The starting design was an 84-residue minibinder whose three helices lay against shikimate kinase from Clostridia.

Target sequence: MAKKYFIGGSPCSGKSTIAEILSERYGLQYFKVDDHLEEYTIRGAADNLPICKKQIEWNAEQIWMRDPVLQCKDEIIFYEEIFDYIWEDLNKVNQKGAVVTEGAAYFPHIMKKLHVPEEQYAAITPTKDFQISHYKEREWVPYILEGCSDKEKAFQNWMGRDSLFADTVCKECMELNYLSIVNDGGNSIDEMVQIVSVHFGLKV

Starting binder sequence: SKEADRKALRKFVKNMKKLLKKLQDALDADEVTDAQAMRLFAKESLPIRKEAAAAGGGLSFGDARDIAAYYRHALLKHIKRRRQ

The predicted pose of the binder on its target:
Amino acid sequence: MAKKYFIGGSPCSGKSTIAEILSERYGLQYFKVDDHLEEYTIRGAADNLPICKKQIEWNAEQIWMRDPVLQCKDEIIFYEEIFDYIWEDLNKVNQKGAVVTEGAAYFPHIMKKLHVPEEQYAAITPTKDFQISHYKEREWVPYILEGCSDKEKAFQNWMGRDSLFADTVCKECMELNYLSIVNDGGNSIDEMVQIVSVHFGLKV
Amino acid sequence: SKEADRKALRKFVKNMKKLLKKLQDALDADEVTDAQAMRLFAKESLPIRKEAAAAGGGLSFGDARDIAAYYRHALLKHIKRRRQ
Repeated sequence: MAKKYFIGGSPCSGKSTIAEILSERYGLQYFKVDDHLEEYTIRGAADNLPICKKQIEWNAEQIWMRDPVLQCKDEIIFYEEIFDYIWEDLNKVNQKGAVVTEGAAYFPHIMKKLHVPEEQYAAITPTKDFQISHYKEREWVPYILEGCSDKEKAFQNWMGRDSLFADTVCKECMELNYLSIVNDGGNSIDEMVQIVSVHFGLKV
Repeated sequence: SKEADRKALRKFVKNMKKLLKKLQDALDADEVTDAQAMRLFAKESLPIRKEAAAAGGGLSFGDARDIAAYYRHALLKHIKRRRQ
């Protein structure tokens, strides 16, 4: 069976850009989990999975105004709920050849359970400051928070949730001996691609 | 640039509103079921999100998905309203 190269981590980490470059440079199939999240969420809700149902039914106020710890816990459970759907589609793509795949769903504990070799997984996470600087300037942030009673608190909860998510990923990588790369803005995209390609054993 | 960001965002919002209206009209005309409308939303919003991300305006694919969720909720609300 052709190899699977996994890039986990969190949003705002650059993982998609890196995966796209690896796919083109090395002729790998590319599977982007985020392309399918709406379909997986709808399917999961129809299968009566509780966090998928929340994702379909809740408005922005219900999503963002909760404690970031609870939001992070639910986000982890969400990815666990849809993982079998991801795995089904990933394996279909992998039948066509070696694949690079990326998504927040690829938790180190799931990779370990699946016996993914250390050299076939890397997690990429942003620092909280890097993430905040990315979103503070963006015109679309108010659209994400539309309908929240306190948009500043909603934004802080969102940043807190994603920071906790990144911390969880980094901790699991350390405990399970998987590569974790923290993006603080100090590395160029080319430098990040080099680190990951060397780790995956991909030629140049 | 901020101007490129605003242009990409305006086009994205316009296209999402158009998709929402199309599906609401198809539901009202009984041309699609509730389940079909939700599947079509997921399917047809994907190229809209990809176009926005490709425009180079700083709108990531994940961020576009989060904005699209607003329109998914509006579609679901329309479905619920029709059932009453």

Both the structures and the binding effects described here were predicted by computation, with no experimental measurement.

On the binder's first helix, Arg6, Leu9 and Val13 covered a target patch formed by Glu139, Trp140 and Tyr143. The second helix ran along the target's acidic Asp35, Glu38 and Glu39 to Ile42. The third spanned the site, with binder Phe61 near target Lys32 and Asp34, binder Asp63 against target Tyr135, and binder Leu76 on target Ile56. Every swap below was made in the binder, and each candidate was compared with the running best.

## Candidate 1: Arg65Tyr

Arg65Tyr, in the third helix, was predicted to strengthen binding and gave the new running best. The arginine had rested on target Leu37. Tyrosine kept that contact, added packing on target Glu38 and hydrogen-bonded to target Thr41, suggesting that a ring with a polar tip suited this partly polar surface. Binder Arg49 also gained hydrogen bonds to the target backbone at Asp34 and Asp35.

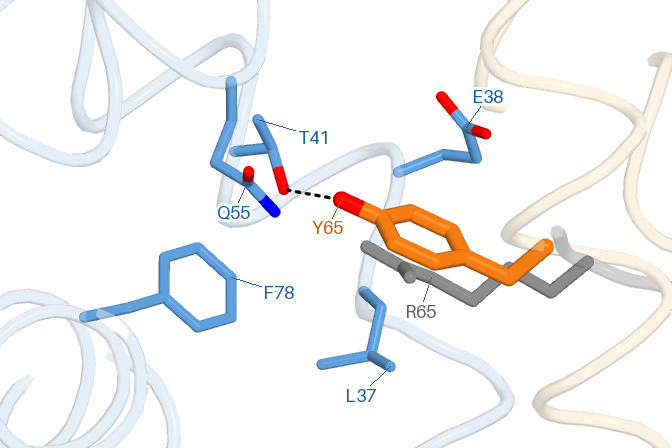
Arg65Tyr, with the old side chain in gray, the new one in orange, and target Leu37, Glu38, Thr41, Gln55 and Phe78 in blue. Throughout, dashed lines are the polar contacts of just the one model drawn; the description keeps to bonds found in a majority of the models.

## Candidate 2: Ala69Glu

One helical turn further on, Ala69Glu was predicted to be severely damaging. The alanine had only grazed target Glu38, and with glutamate the binder could not be placed reliably. Crowding and repulsion between like charges were plausible causes.

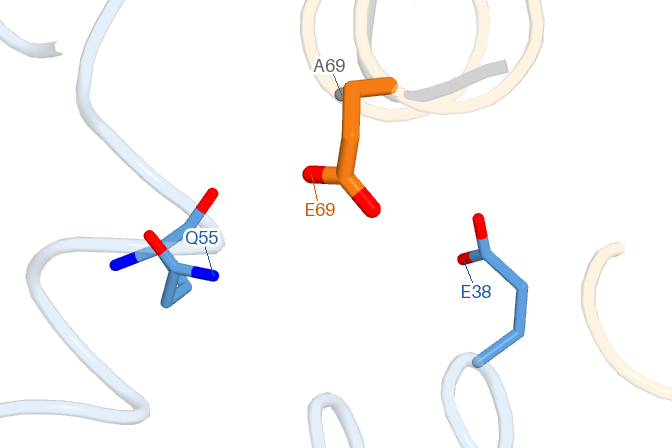
Ala69Glu, laid onto the earlier design's pose, beside target Glu38 and Gln55.

## Candidate 3: Ala42Met

The candidate carrying Ala42Met, in the second helix, was expected to be a much weaker binder. Alanine had fitted against target Glu38 and Glu39, whereas methionine yielded no dependable bound arrangement. The helices probably approached too closely here for a long side chain.

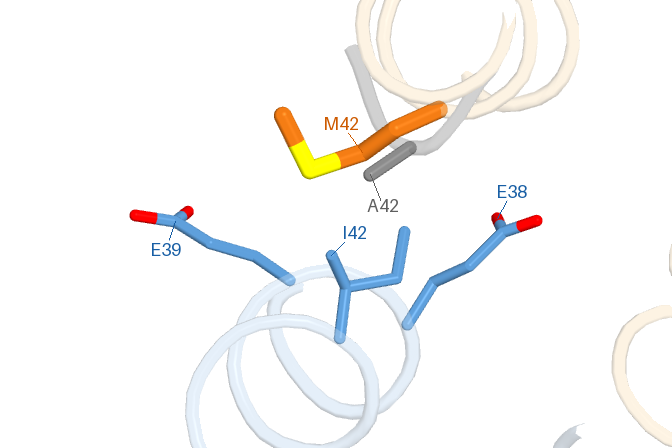
Ala42Met with target Glu38, Glu39 and Ile42.

## Candidate 4: Ala42Arg

Ala42Arg greatly underperformed in silico. A positive charge might have complemented target Glu38 and Glu39, on which the alanine sat, but no convincing complex emerged. Taken with the methionine result, this suggested that size mattered more than charge.

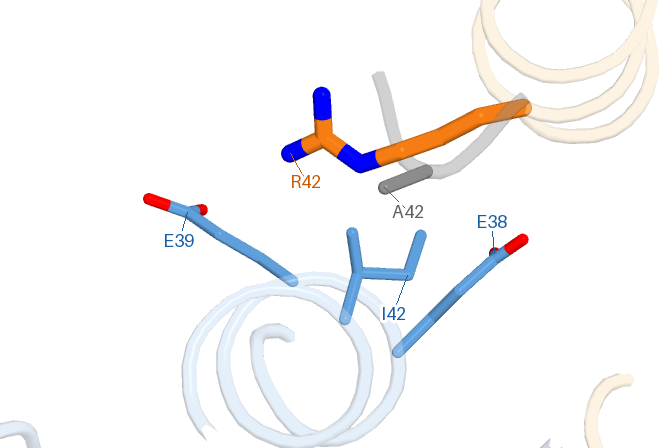
Ala42Arg beside target Glu38, Glu39 and Ile42.

## Candidate 5: Ala42Lys and Gly57Tyr

Together, Ala42Lys and the loop swap Gly57Tyr were predicted to weaken binding sharply. The glycine had lightly brushed target Trp140, and the candidate's placement was too uncertain to assign new contacts. Another long residue facing target Glu38 and Glu39 fitted the crowding explanation, although the tyrosine may have contributed.

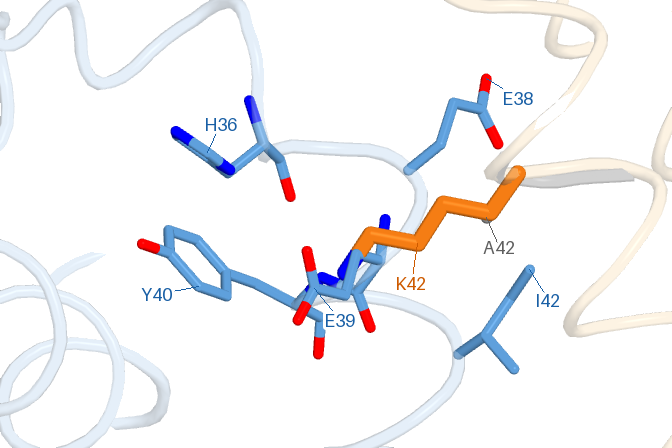
Ala42Lys, superimposed on the earlier design's pose, near target Glu38, Glu39 and Ile42.

## Candidate 6: Phe41His and Lys50Met

The second-helix pair Phe41His and Lys50Met was predicted to be highly damaging. Phenylalanine had leaned on target Glu38, and lysine had formed a salt bridge with target Asp35. With a smaller, more polar ring and an uncharged chain in their places, the binder had no trustworthy position on the target. Either swap could have been responsible.

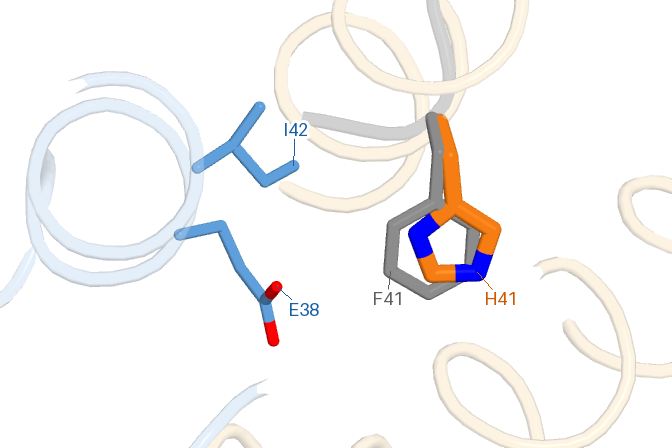
Phe41His, overlaid on the earlier design's pose, with target Glu38 and Ile42.

## Candidate 7: Ile67Leu and Leu76Tyr

With Ile67Leu and Leu76Tyr in the third helix, this candidate was expected to be a much stronger binder, and both swaps were carried forward. Binder Leu67 retained target Tyr143 and Ile144, though in this model it lacked isoleucine's contact with Trp140. Binder Tyr76 stayed on target Ile56 and extended to Glu57, plausibly because its ring covered more surface.

Elsewhere, binder Met38, Tyr65 and Asp66 gained packing on target Ile56, Thr41 and Trp64, respectively, while binder Arg49 lost its bond to target Asp34. The predicted gain could not be credited to either swap alone.

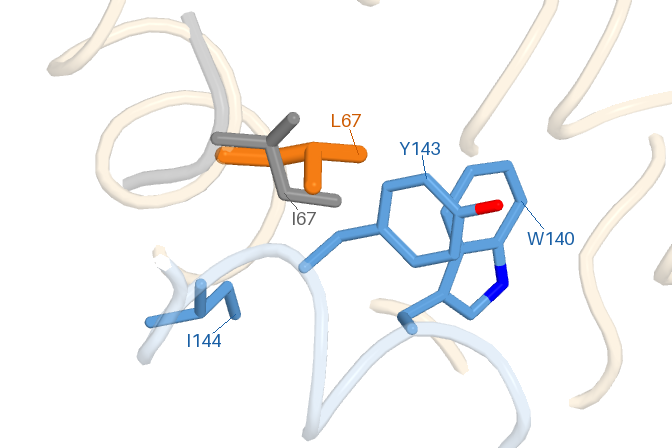
Ile67Leu among target Trp140, Tyr143 and Ile144.

## Candidate 8: Tyr76Met

Tyr76Met was predicted to weaken binding. Methionine held on to target Ile56 but not Glu57. Binder His73 also lost hydrogen bonds to the target backbone at Ile56 and Trp58, and binder Val13 left target Tyr143. The ring may therefore have helped to seat this end of the third helix.

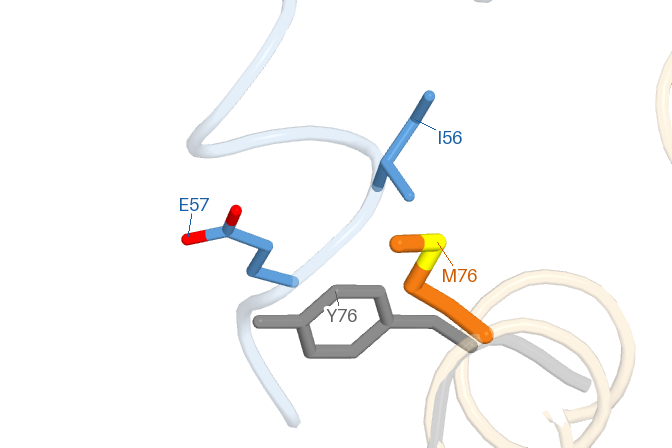
Tyr76Met next to target Ile56 and Glu57.

## Candidate 9: Met38Ile

In the second helix, Met38Ile underperformed by a wide margin in silico. Methionine had bridged target Ile42 and Ile56, but isoleucine, which is shorter and branches near the backbone, reached only the former. Packing of binder Tyr65 on target Thr41 and binder Asp66 on target Trp64 disappeared too. The position appeared to need reach as well as hydrophobicity.

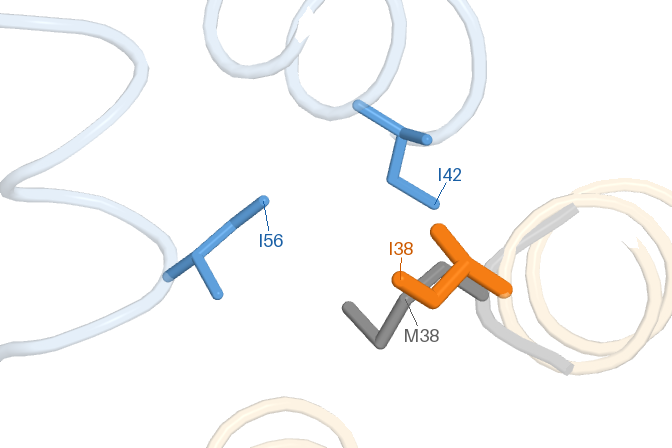
Met38Ile with target Ile42 and Ile56.

## Candidate 10: Gly57Gln and Tyr65Gln

Combining Gly57Gln with Tyr65Gln was expected to give a weaker binder. The loop glycine had skimmed target Arg138, and its replacement found no lasting partner. Binder Gln65 kept target Leu37 but gave up tyrosine's packing on Glu38 and Thr41 and its hydrogen bonds to Thr41 and Gln55. Binder Leu9, Phe41 and Arg49 also lost contacts. Removal of the ring was the likelier cause, though it was not tested alone.

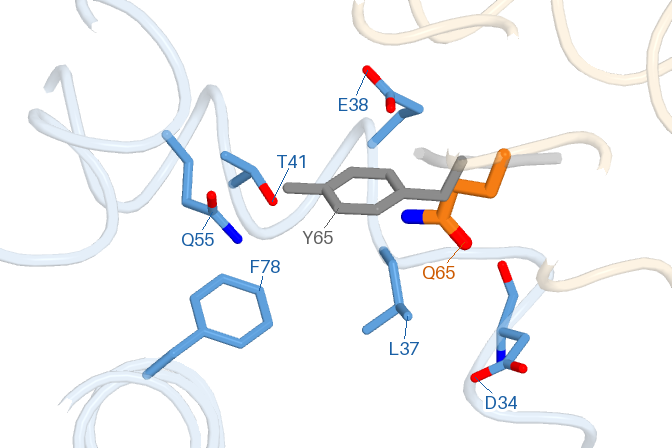
Tyr65Gln amid target residues including Leu37, Glu38, Thr41 and Gln55.

## Candidate 11: Val13Arg and Arg72Leu

Val13Arg in the first helix and Arg72Leu in the third were predicted to be tolerated without benefit, so neither was kept. Binder Arg13 remained on target Tyr143 and added a salt bridge to target Glu146. Binder Leu72 packed against target Ile42 and Ile56, forfeiting arginine's salt bridge to Glu38 and hydrogen bond to the Gln55 backbone. Binder Ser45 and Arg49 engaged target Glu38 instead, while some packing elsewhere was lost. Gains and losses may have cancelled.

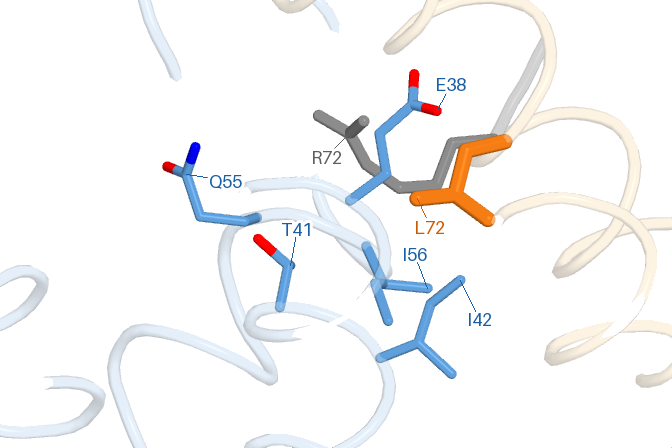
Arg72Leu with target Glu38, Thr41, Ile42, Gln55 and Ile56.

## Candidate 12: Gly57Asn

Gly57Asn roughly matched the running best in silico and was not adopted. Glycine's glancing contact with target Arg138 gave way to an asparagine with no consistent partner, so this loop side chain seemed to offer the interface little.

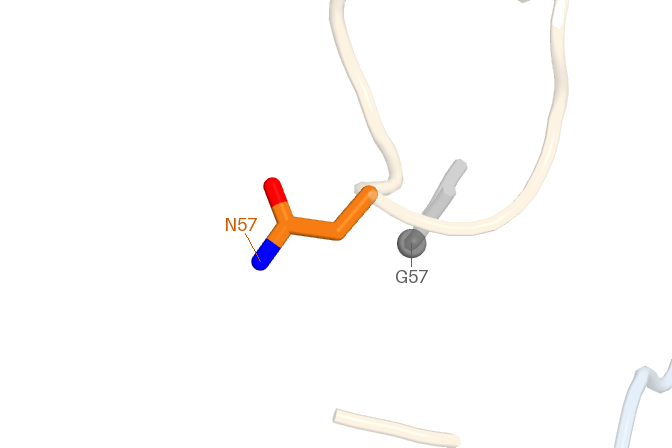
Gly57Asn, with no target residue close enough to be drawn.

## Candidate 13: Phe61Met

At the start of the third helix, Phe61Met was predicted to be advantageous and entered the running best. Methionine lay against target Lys32, Asp34 and Asp35 just as phenylalanine had, and binder Asp66 lost its contact with target Trp64. The contacts did not explain the improvement, although a flexible chain may have fitted this charged surface more easily than a rigid ring.

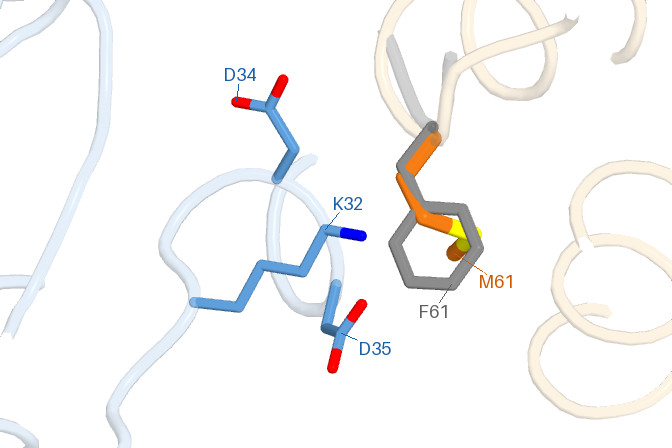
Phe61Met beside target Lys32, Asp34 and Asp35.

## Candidate 14: Leu59Met

The loop swap Leu59Met was predicted to be neutral, and leucine stayed. Both hydrophobic side chains rested on target Trp140. Binder Lys2 picked up packing on target Glu139, while binder Leu9, Val13 and Leu67 shed contacts around that patch, with no evident net effect.

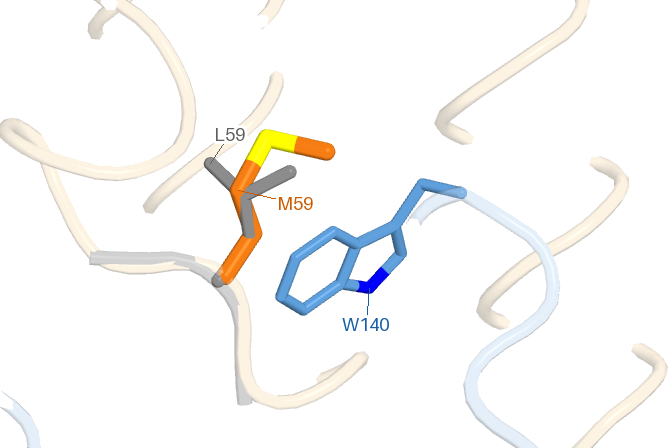
Leu59Met against target Trp140.

## Candidate 15: Val32Ile

Val32Ile was expected to leave binding essentially unchanged and was not retained. Neither residue touched the target consistently from this loop, which probably explained the indifference, although binder Leu9 did lose contact with target Glu139.

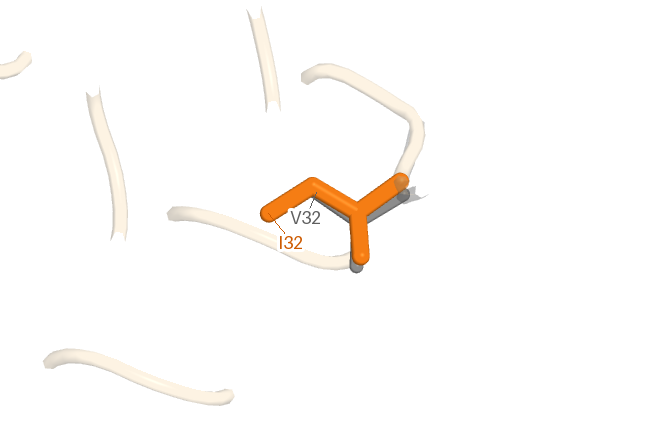
Val32Ile, with no target residue near enough to be shown.

## Candidate 16: Met38Phe

Met38Phe was predicted to be tolerated, without displacing the running best. Like methionine, and unlike isoleucine, phenylalanine spanned target Ile42 and Ile56. This supported the inference that reach mattered here.

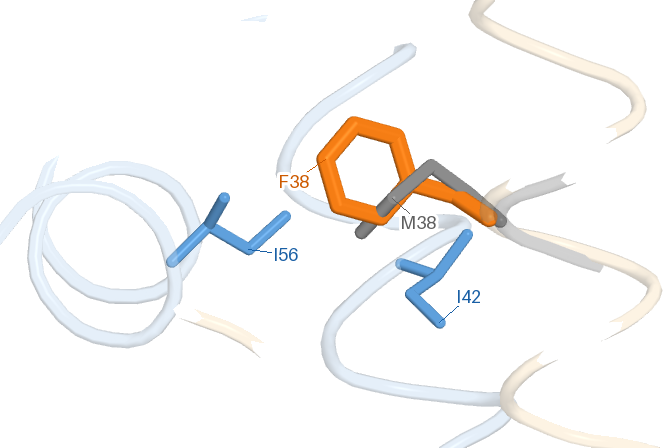
Met38Phe alongside target Ile42 and Ile56.

## Candidate 17: Tyr65Leu and Tyr76Ala

Tyr65Leu with Tyr76Ala was predicted to weaken binding greatly. Binder Leu65 still met target Leu37 and Glu38 but had no hydroxyl to offer Thr41 and Gln55. Binder Ala76 scarcely reached target Ile56 and missed Glu57. Binder Leu9, Val13 and Arg49 lost contacts as well, while binder Asp5 gained target Trp140. The result agreed with the earlier replacements of these tyrosines, without revealing each swap's share.

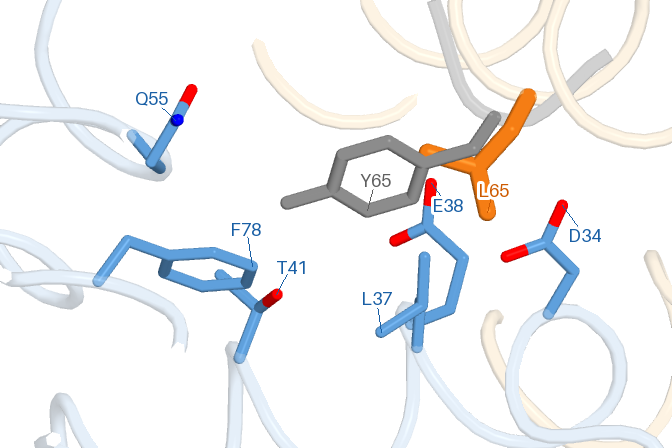
Tyr65Leu among target residues including Leu37, Glu38, Thr41 and Gln55.

## The final design

The best design overall was candidate 13, which carried Phe61Met, Arg65Tyr, Ile67Leu and Leu76Tyr. It far outperformed the starting design in silico, and its interface was modelled with confidence.

Final binder sequence: SKEADRKALRKFVKNMKKLLKKLQDALDADEVTDAQAMRLFAKESLPIRKEAAAAGGGLSMGDAYDLAAYYRHALYKHIKRRRQ

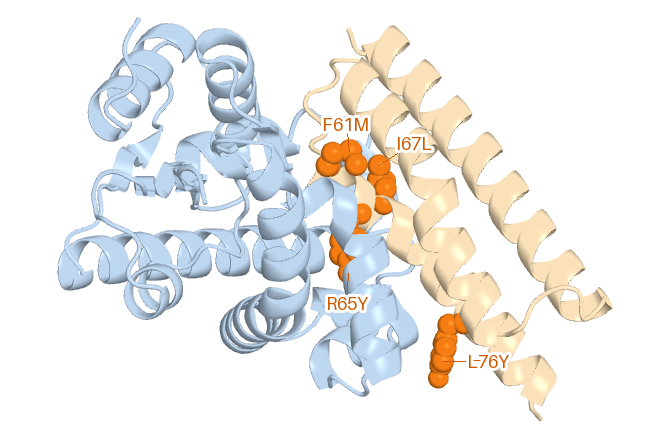
The final complex, with the target in pale blue, the binder in pale orange, and side chains that differ from the start as orange spheres.

## What the predictions favored

The predictions favored tyrosine at binder position 65, where it packed on target Leu37 and Glu38 and hydrogen-bonded to Thr41 and Gln55, and at binder position 76, where it covered target Ile56 and Glu57. Binder position 38 called for a hydrophobic side chain, methionine or phenylalanine, able to reach both target Ile42 and Ile56. Methionine was preferred to phenylalanine at binder position 61. Leucines at binder positions 9, 59 and 67 covered the patch around target Trp140, while binder Arg6, Lys50 and Arg72 paired with target acids, although the last was replaceable alongside Val13Arg.

The predictions argued against long side chains in place of binder Ala42, even positively charged ones, and against glutamate at binder position 69, next to target Glu38. Also disfavored in the binder were isoleucine at position 38, the joint replacement of Phe41 and Lys50, and every candidate that gave up Tyr65 or Tyr76.